# Variants of a minibinder against a small ubiquitin-like protein

The target is a eukaryotic small ubiquitin-like protein: MENTKEEPGVNGEAPVKDEHINLKVKNQGGGEVFFKIKRSTPLKKLMEAYCQRQGLNYASCRFLFDGVRVKEDATPNQLGMENEDVLDCALMQTGGSF

The starting binder is: SEEEELEELEEFLDRQLQQIMEEQIERFGTVTDEKLLALLDDLYDLYPDDDEQRVLRRVRRRLFARWRRWRRQ

A model of the two together, with the target as the first chain:
């Protein structure tokens, strides 16, 4: 029988997007919501899901990782996020913008 | 392993959705079908891969079975 030597990680580099990590989103009111997503998932999807669950307008929120605002197209891989990392959600002032 | 990772995701999603249902019942006395569908739509966006979608279909089936059971009591 012919063998196939297509083992994951044979060249020392597994598909990066196969791994799920646990992330927590925390608001200023002490609320916490947990997510488990692949490291390749755009964080915009997580941030939108958080806002919908909380009844918030996504455009009215900003999300911070280690004090730095998270870009919409960023992924956990790109930001170097690890399991159990925390995103902070804060409300923006929406009434005075132009 | 990938199989174990998907099992952990499935268990996480079951627990997460159960918690959301309990919160809705506590706050509003019930959960509407519209709310359940909105929650599921978010999950489908978060987990687009085929293996993840298969997990979601099982989770959805269990969620609605539990919901129907709750309503009958």
């Amino acid at each position: 029988m012919e063998n196939t030597k297509e083992e994951p990680g044979v060249n020392g580099e597994a598909p990066v997007k196969d791994e799920h990590i646990n992330l927590k989103v925390k608001n200023q009111g002490g609320g916490e919501v947990f997510f488990k997503i692949k490291r390749s998932t755009p964080l915009k999807k997580l941030m939108e899901a958080y806002c919908q669950r909380q009844g918030l307008n996504y455009a009215s929120c900003r999300f911070l990782f280690d004090g730095v605002r998270v870009k919409e197209d960023a992924t956990p891989n790109q930001l170097g996020m690890e399991n159990e990392d925390v995103l902070d959600c804060a409300l923006m002032q929406t009434g005075g913008s132009f | 392993s990938e199989e174990e990772e998907l099992e952990e995701l499935e268990e996480f999603l079951d627990r997460q959705l159960q918690q959301i249902m309990e919160e809705q019942i506590e706050r509003f006395g019930t959960v509407t079908d519209e709310k359940l569908l909105a929650l599921l739509d978010d999950l489908y966006d978060l987990y687009p891969d085929d293996d993840e979608q298969r997990v979601l279909r099982r989770v959805r089936r269990r969620l609605f079975a539990r919901w129907r059971r709750w309503r009958r009591q």

Nothing here is measured in an assay; all structures and effects on binding are computed.

## Y47M

The binder's loop residue Tyr47 lies against target Lys36 and Ile37 and hydrogen-bonds to the Lys36 backbone. Would skipping Y47M mean missing a better binder?

No, predicted binding falls sharply, so the starting design remains the template, the best design so far. The variant has no reliable placement, perhaps because methionine lacks tyrosine's ring and hydroxyl.

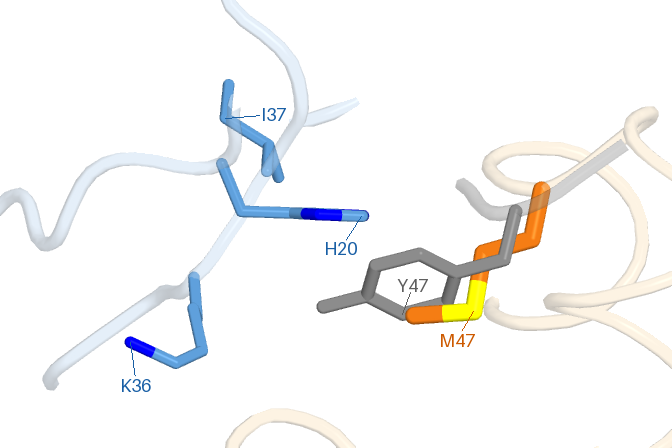
Y47M, with the old side chain gray, the new one orange, and target His20, Lys36 and Ile37 blue. Each close-up shows one of several predicted models, with close polar atoms joined by dashes; the text counts only contacts that most of the models share.

## F12D

Phe12, in the binder's first helix, rests on the target strand at Phe34, Phe35 and Lys36. How does F12D fare against the template?

It is predicted to fare far worse. Aspartate only grazes target Asn22 and Lys36, and binder Glu5 and Leu9 lose contacts with target His20. A small, charged group probably cannot cover this largely nonpolar patch.

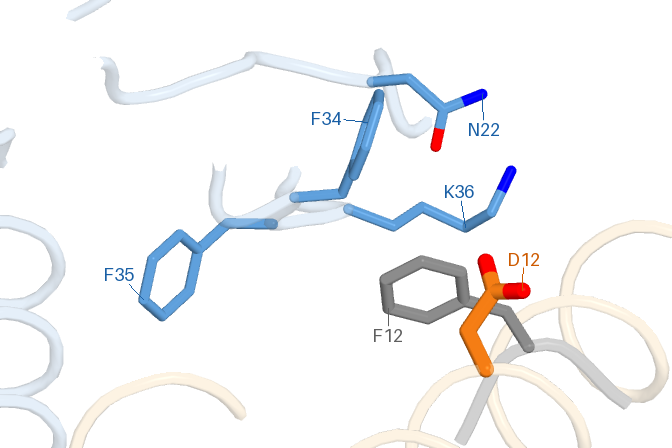
F12D beside target Asn22, Phe34, Phe35 and Lys36.

## Q16Y

Gln16, in the binder's first helix, hydrogen-bonds to the target's Arg53 and Phe34 backbone. Does Q16Y improve binding, or is it a liability?

It improves predicted binding and joins the template. Tyrosine trades those bonds for packing against target Phe35 and Arg53, suggesting that a ring suits the space between strand and helix.

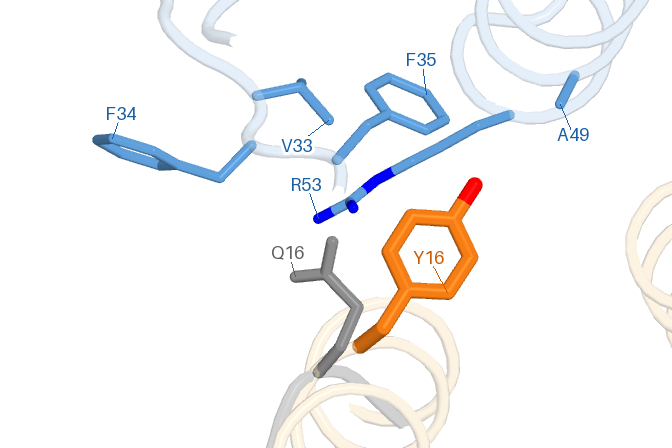
Q16Y beside target Phe34, Phe35 and Arg53.

## F12I

Binder Phe12 covers target Phe34 through Lys36. Would leaving out F12I overlook a better binder?

No, expected binding is much weaker, and no convincing pose emerges. Hydrophobicity alone seems insufficient, as branched isoleucine cannot reproduce a flat ring.

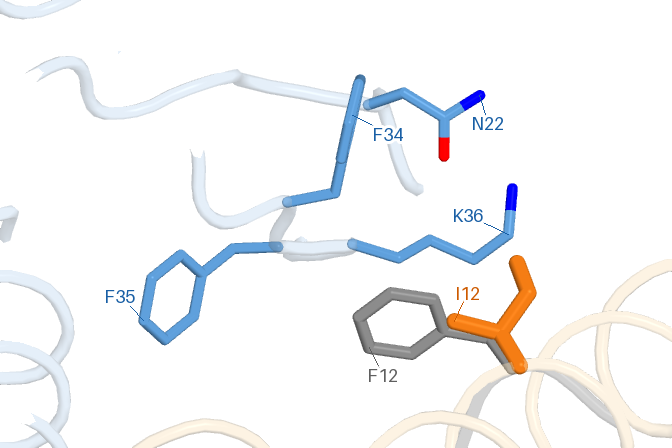
F12I with target Phe34, Phe35 and Lys36.

## I20Y

Ile20, in the binder's first helix, touches target Arg53. How does I20Y compare with the template?

It fares better in the prediction and is carried forward. Tyr20 still meets Arg53, which gains a hydrogen bond to the backbone of binder Tyr16. Binder Lys35 and Glu52 lose contacts with target Gln52 and Lys38, respectively. A ring against arginine's flat, charged end may outweigh those losses.

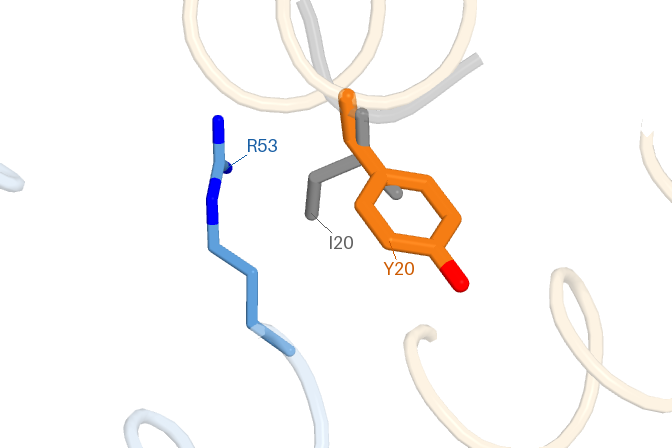
I20Y beside target Arg53.

## Y16Q

Binder Tyr16 nestles against target Phe35 and Arg53. Does restoring glutamine with Y16Q help or hurt?

It hurts predicted binding badly. Glutamine hydrogen-bonds to Arg53 but loses the packing, so binder Tyr20 apparently cannot substitute for a ring at position 16.

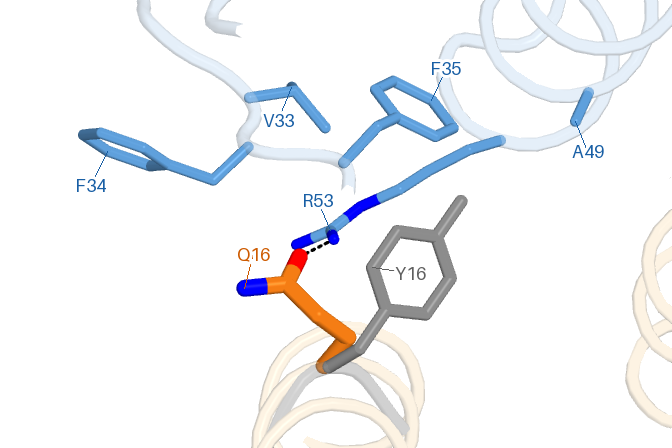
Y16Q with target Phe34, Phe35 and Arg53.

## F12M

The ring of binder Phe12 spans target Phe34, Phe35 and Lys36. Would discarding F12M cost us a better binder?

No, modelled binding declines steeply. Methionine keeps Phe35 and Lys36 but misses Phe34, and binder Leu9 leaves target His20. New contacts, including a salt bridge from binder Glu8 to target Lys36, do not compensate. The ring's breadth probably matters.

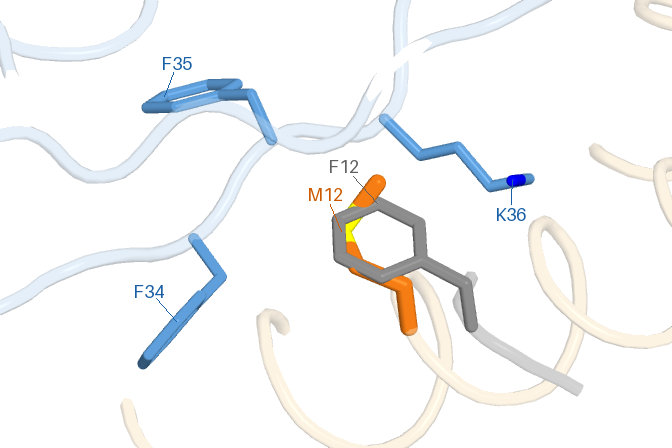
F12M beside target Phe34, Phe35 and Lys36.

## L46R

Leu46, in the binder's second helix, fits against the target's Phe35, Lys45 and Leu46. How does L46R fare?

Its computed binding is far worse, with no dependable pose. Arginine would likely push charge into a nonpolar groove, beside the already positive Lys45.

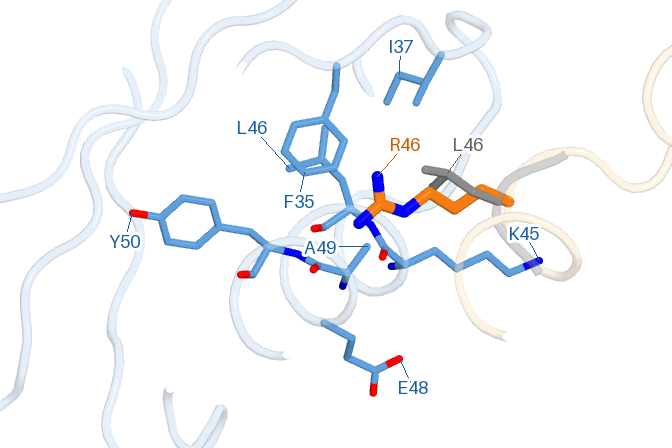
L46R among target Phe35, Ile37, Lys45 and Leu46.

## L9Q

Leu9, in the binder's first helix, contacts target His20 and Lys36. Is L9Q an improvement or a liability?

It is a serious predicted liability, and the binder's placement becomes uncertain. Polar glutamine presumably suits the histidine ring and lysine's carbon chain less well than leucine does.

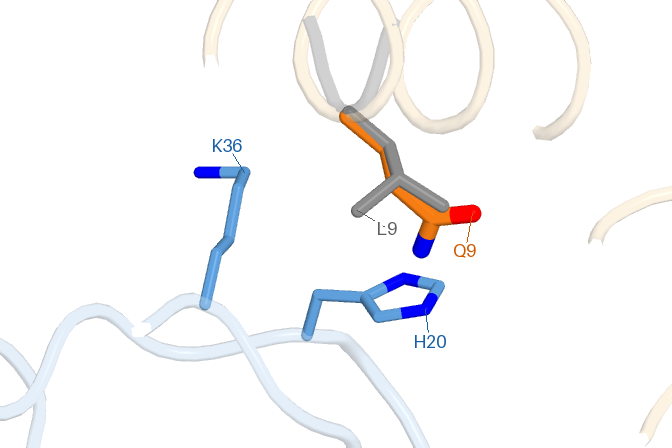
L9Q with target His20 and Lys36.

## D45I

Asp45, in the binder's second helix, hydrogen-bonds through its backbone to target Lys45. Would dropping D45I mean missing a better binder?

No, it is expected to bind about the same, and the template stands. Isoleucine keeps the bond and leans on Lys45, while binder Leu46 reaches target Ala49. These additions bring no evident benefit.

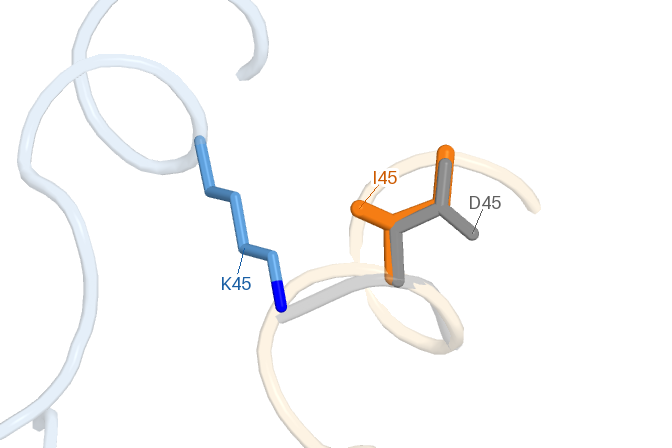
D45I beside target Lys45.

## E8F

Glu8, in the binder's first helix, only brushes target Lys36. How does E8F measure up to the template?

It is predicted to do much worse. The binder sits differently, and phenylalanine finds no lasting partner. Losing a negative charge near Lys36 may contribute, but so slight a contact does not explain the drop.

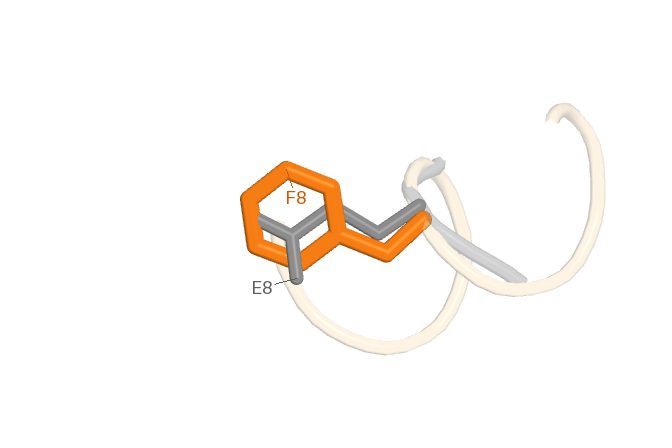
E8F, with no target residue close enough to draw.

## E5Q

Glu5, early in the binder's first helix, touches target Glu19 and hydrogen-bonds to the backbone and side chain of target His20. Does E5Q strengthen or weaken binding?

It greatly weakens predicted binding. The pose shifts, leaving glutamine without a stable contact. Since the two side chains are similar in size, the carboxylate probably matters.

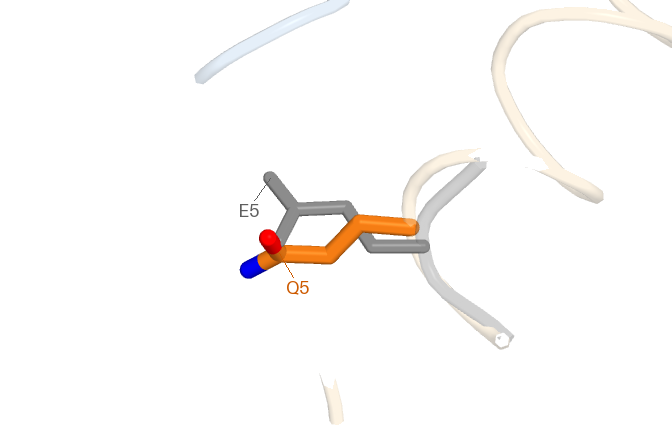
E5Q, shown without target residues.

## D42Q

Asp42, in the binder's second helix, meets Ala49 and Gln52 on the target helix. Would passing over D42Q forfeit a better binder?

No, computed binding is about level, so Asp42 stays. Glutamine also reaches target Glu48, while binder Asp45 touches target Lys45 but nears the like-charged Glu48. These effects may cancel.

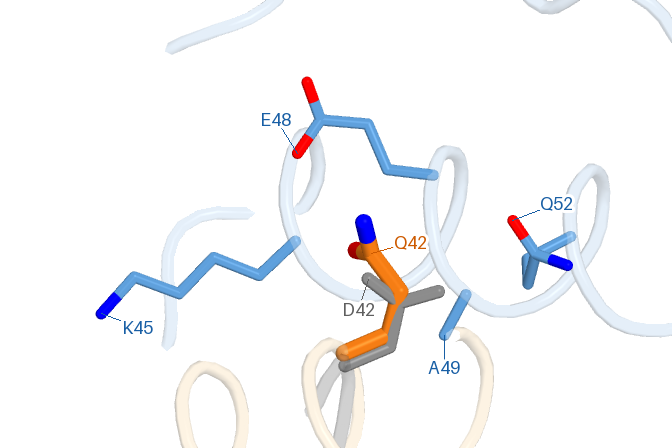
D42Q with target Lys45, Glu48, Ala49 and Gln52.

## L39Y

Leu39, in the binder's second helix, lies against target Arg53. How does L39Y fare by comparison?

It fares far worse in the prediction. The binder adopts another pose, with tyrosine against target Lys45. Possibly the larger side chain cannot fit beside Arg53.

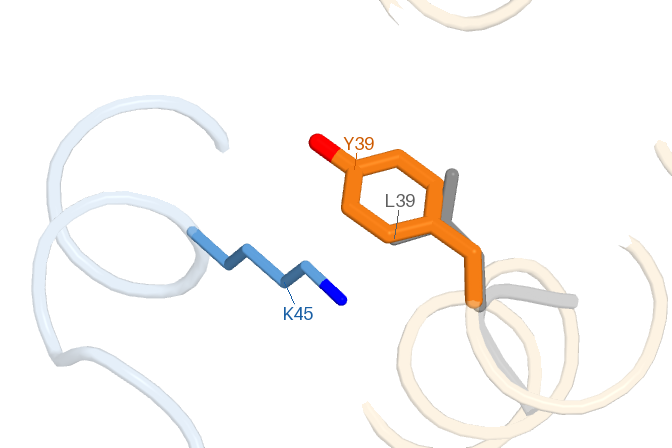
L39Y beside target Lys45.

## E5V

Binder Glu5 sits against target Glu19 and hydrogen-bonds to target His20. Is E5V an asset or a liability?

It is a large liability for modelled binding. The binder moves, and valine makes no persistent contact. Together with E5Q, this suggests that His20 favors an acidic partner.

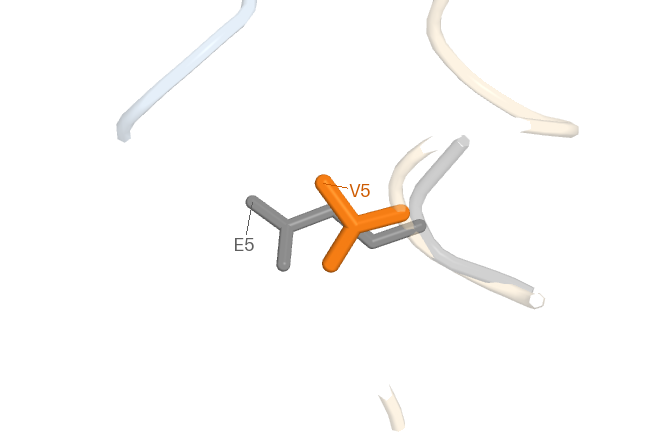
E5V, with no target residue near enough to show.

## Y16W

Binder Tyr16 presses on target Phe35 and Arg53, and its backbone hydrogen-bonds to the latter. Would omitting Y16W mean missing a better binder?

Yes, it is predicted to bind better and becomes the template. Tryptophan keeps those contacts, reaches target Val33 and hydrogen-bonds to the target's Phe34 backbone, though binder Asp45 loses its bond to target Lys45. The indole seems to combine tyrosine's packing with the strand bond that the starting glutamine makes.

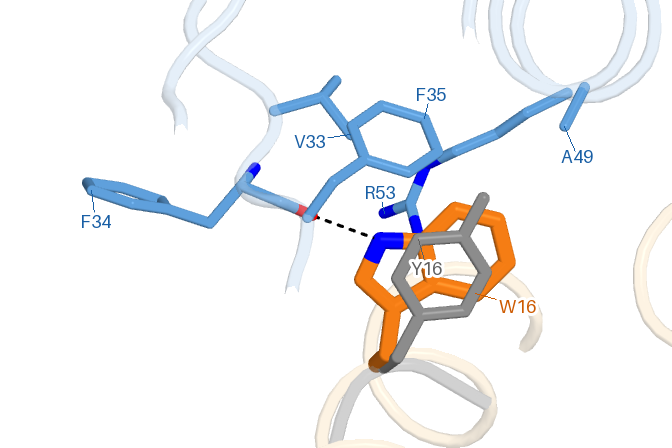
Y16W among target Val33, Phe34, Phe35 and Arg53.

## A38M

Ala38, in the binder's second helix, scarcely reaches target Gln52. How does A38M compare with the template?

Predicted binding is about equal, so alanine stays. Methionine does settle against Gln52, but this contact may be too exposed to matter.

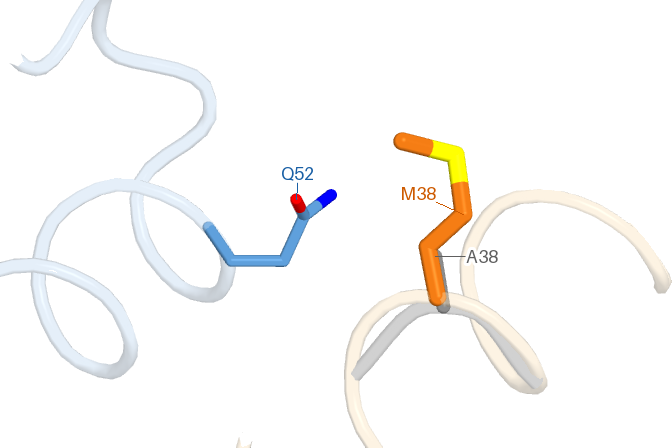
A38M beside target Gln52.

## A38L

Binder Ala38 makes only glancing contact with target Gln52. Does A38L help binding or harm it?

Neither; it is predicted to be neutral and is not kept. Leucine also just skims Gln52, consistent with a tolerant position at the rim.

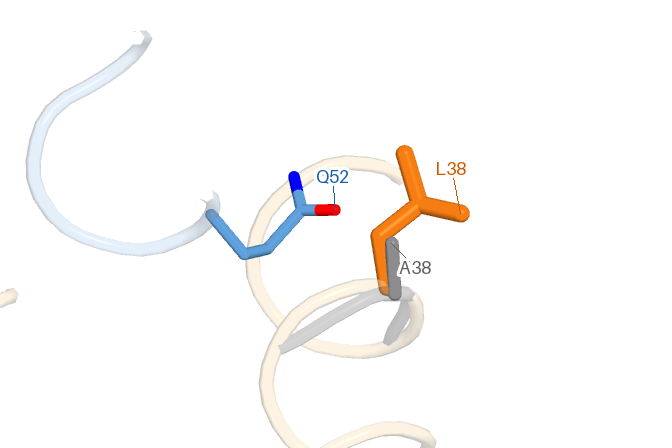
A38L beside target Gln52.

## Q16W+I20Y

The best design overall carries Q16W+I20Y. Its interface is confidently modelled, and its predicted binding is far better than the starting design's.

Its sequence is: SEEEELEELEEFLDRWLQQYMEEQIERFGTVTDEKLLALLDDLYDLYPDDDEQRVLRRVRRRLFARWRRWRRQ

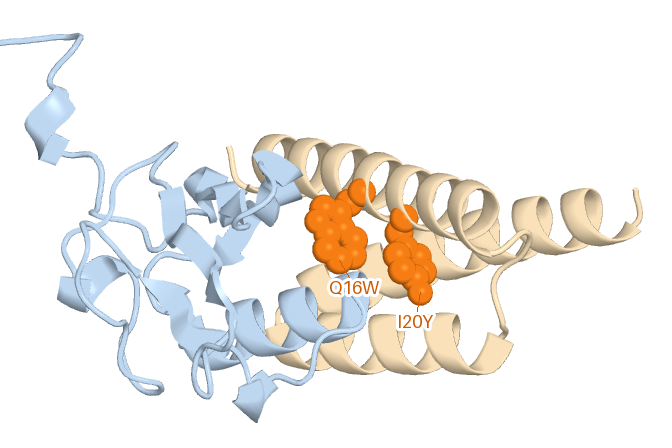
The whole complex, with the target pale blue, the binder pale orange and the Q16W+I20Y side chains as orange spheres.

## What this target wants from a binder

The predictions favor aromatic side chains along the binder's first helix: Phe12 over target Phe34 through Lys36, Trp16 between that strand and target Arg53, and Tyr20 against Arg53. They also favor leucine at binder positions 9, 39 and 46, Tyr47 bonded to the target's Lys36 backbone, and Glu5 paired with target His20. Binder Glu23 and Asp49 form modelled salt bridges with target Arg53 and Lys38, respectively, though no variant tests them.

The predictions argue against nonaromatic replacements at binder positions 12, 16 and 47, polar or charged ones at 9 and 46, removing the acid at 5, and adding bulky rings at 8 or 39. The larger side chains tried at 38, 42 and 45 are tolerated but bring no expected gain in binding.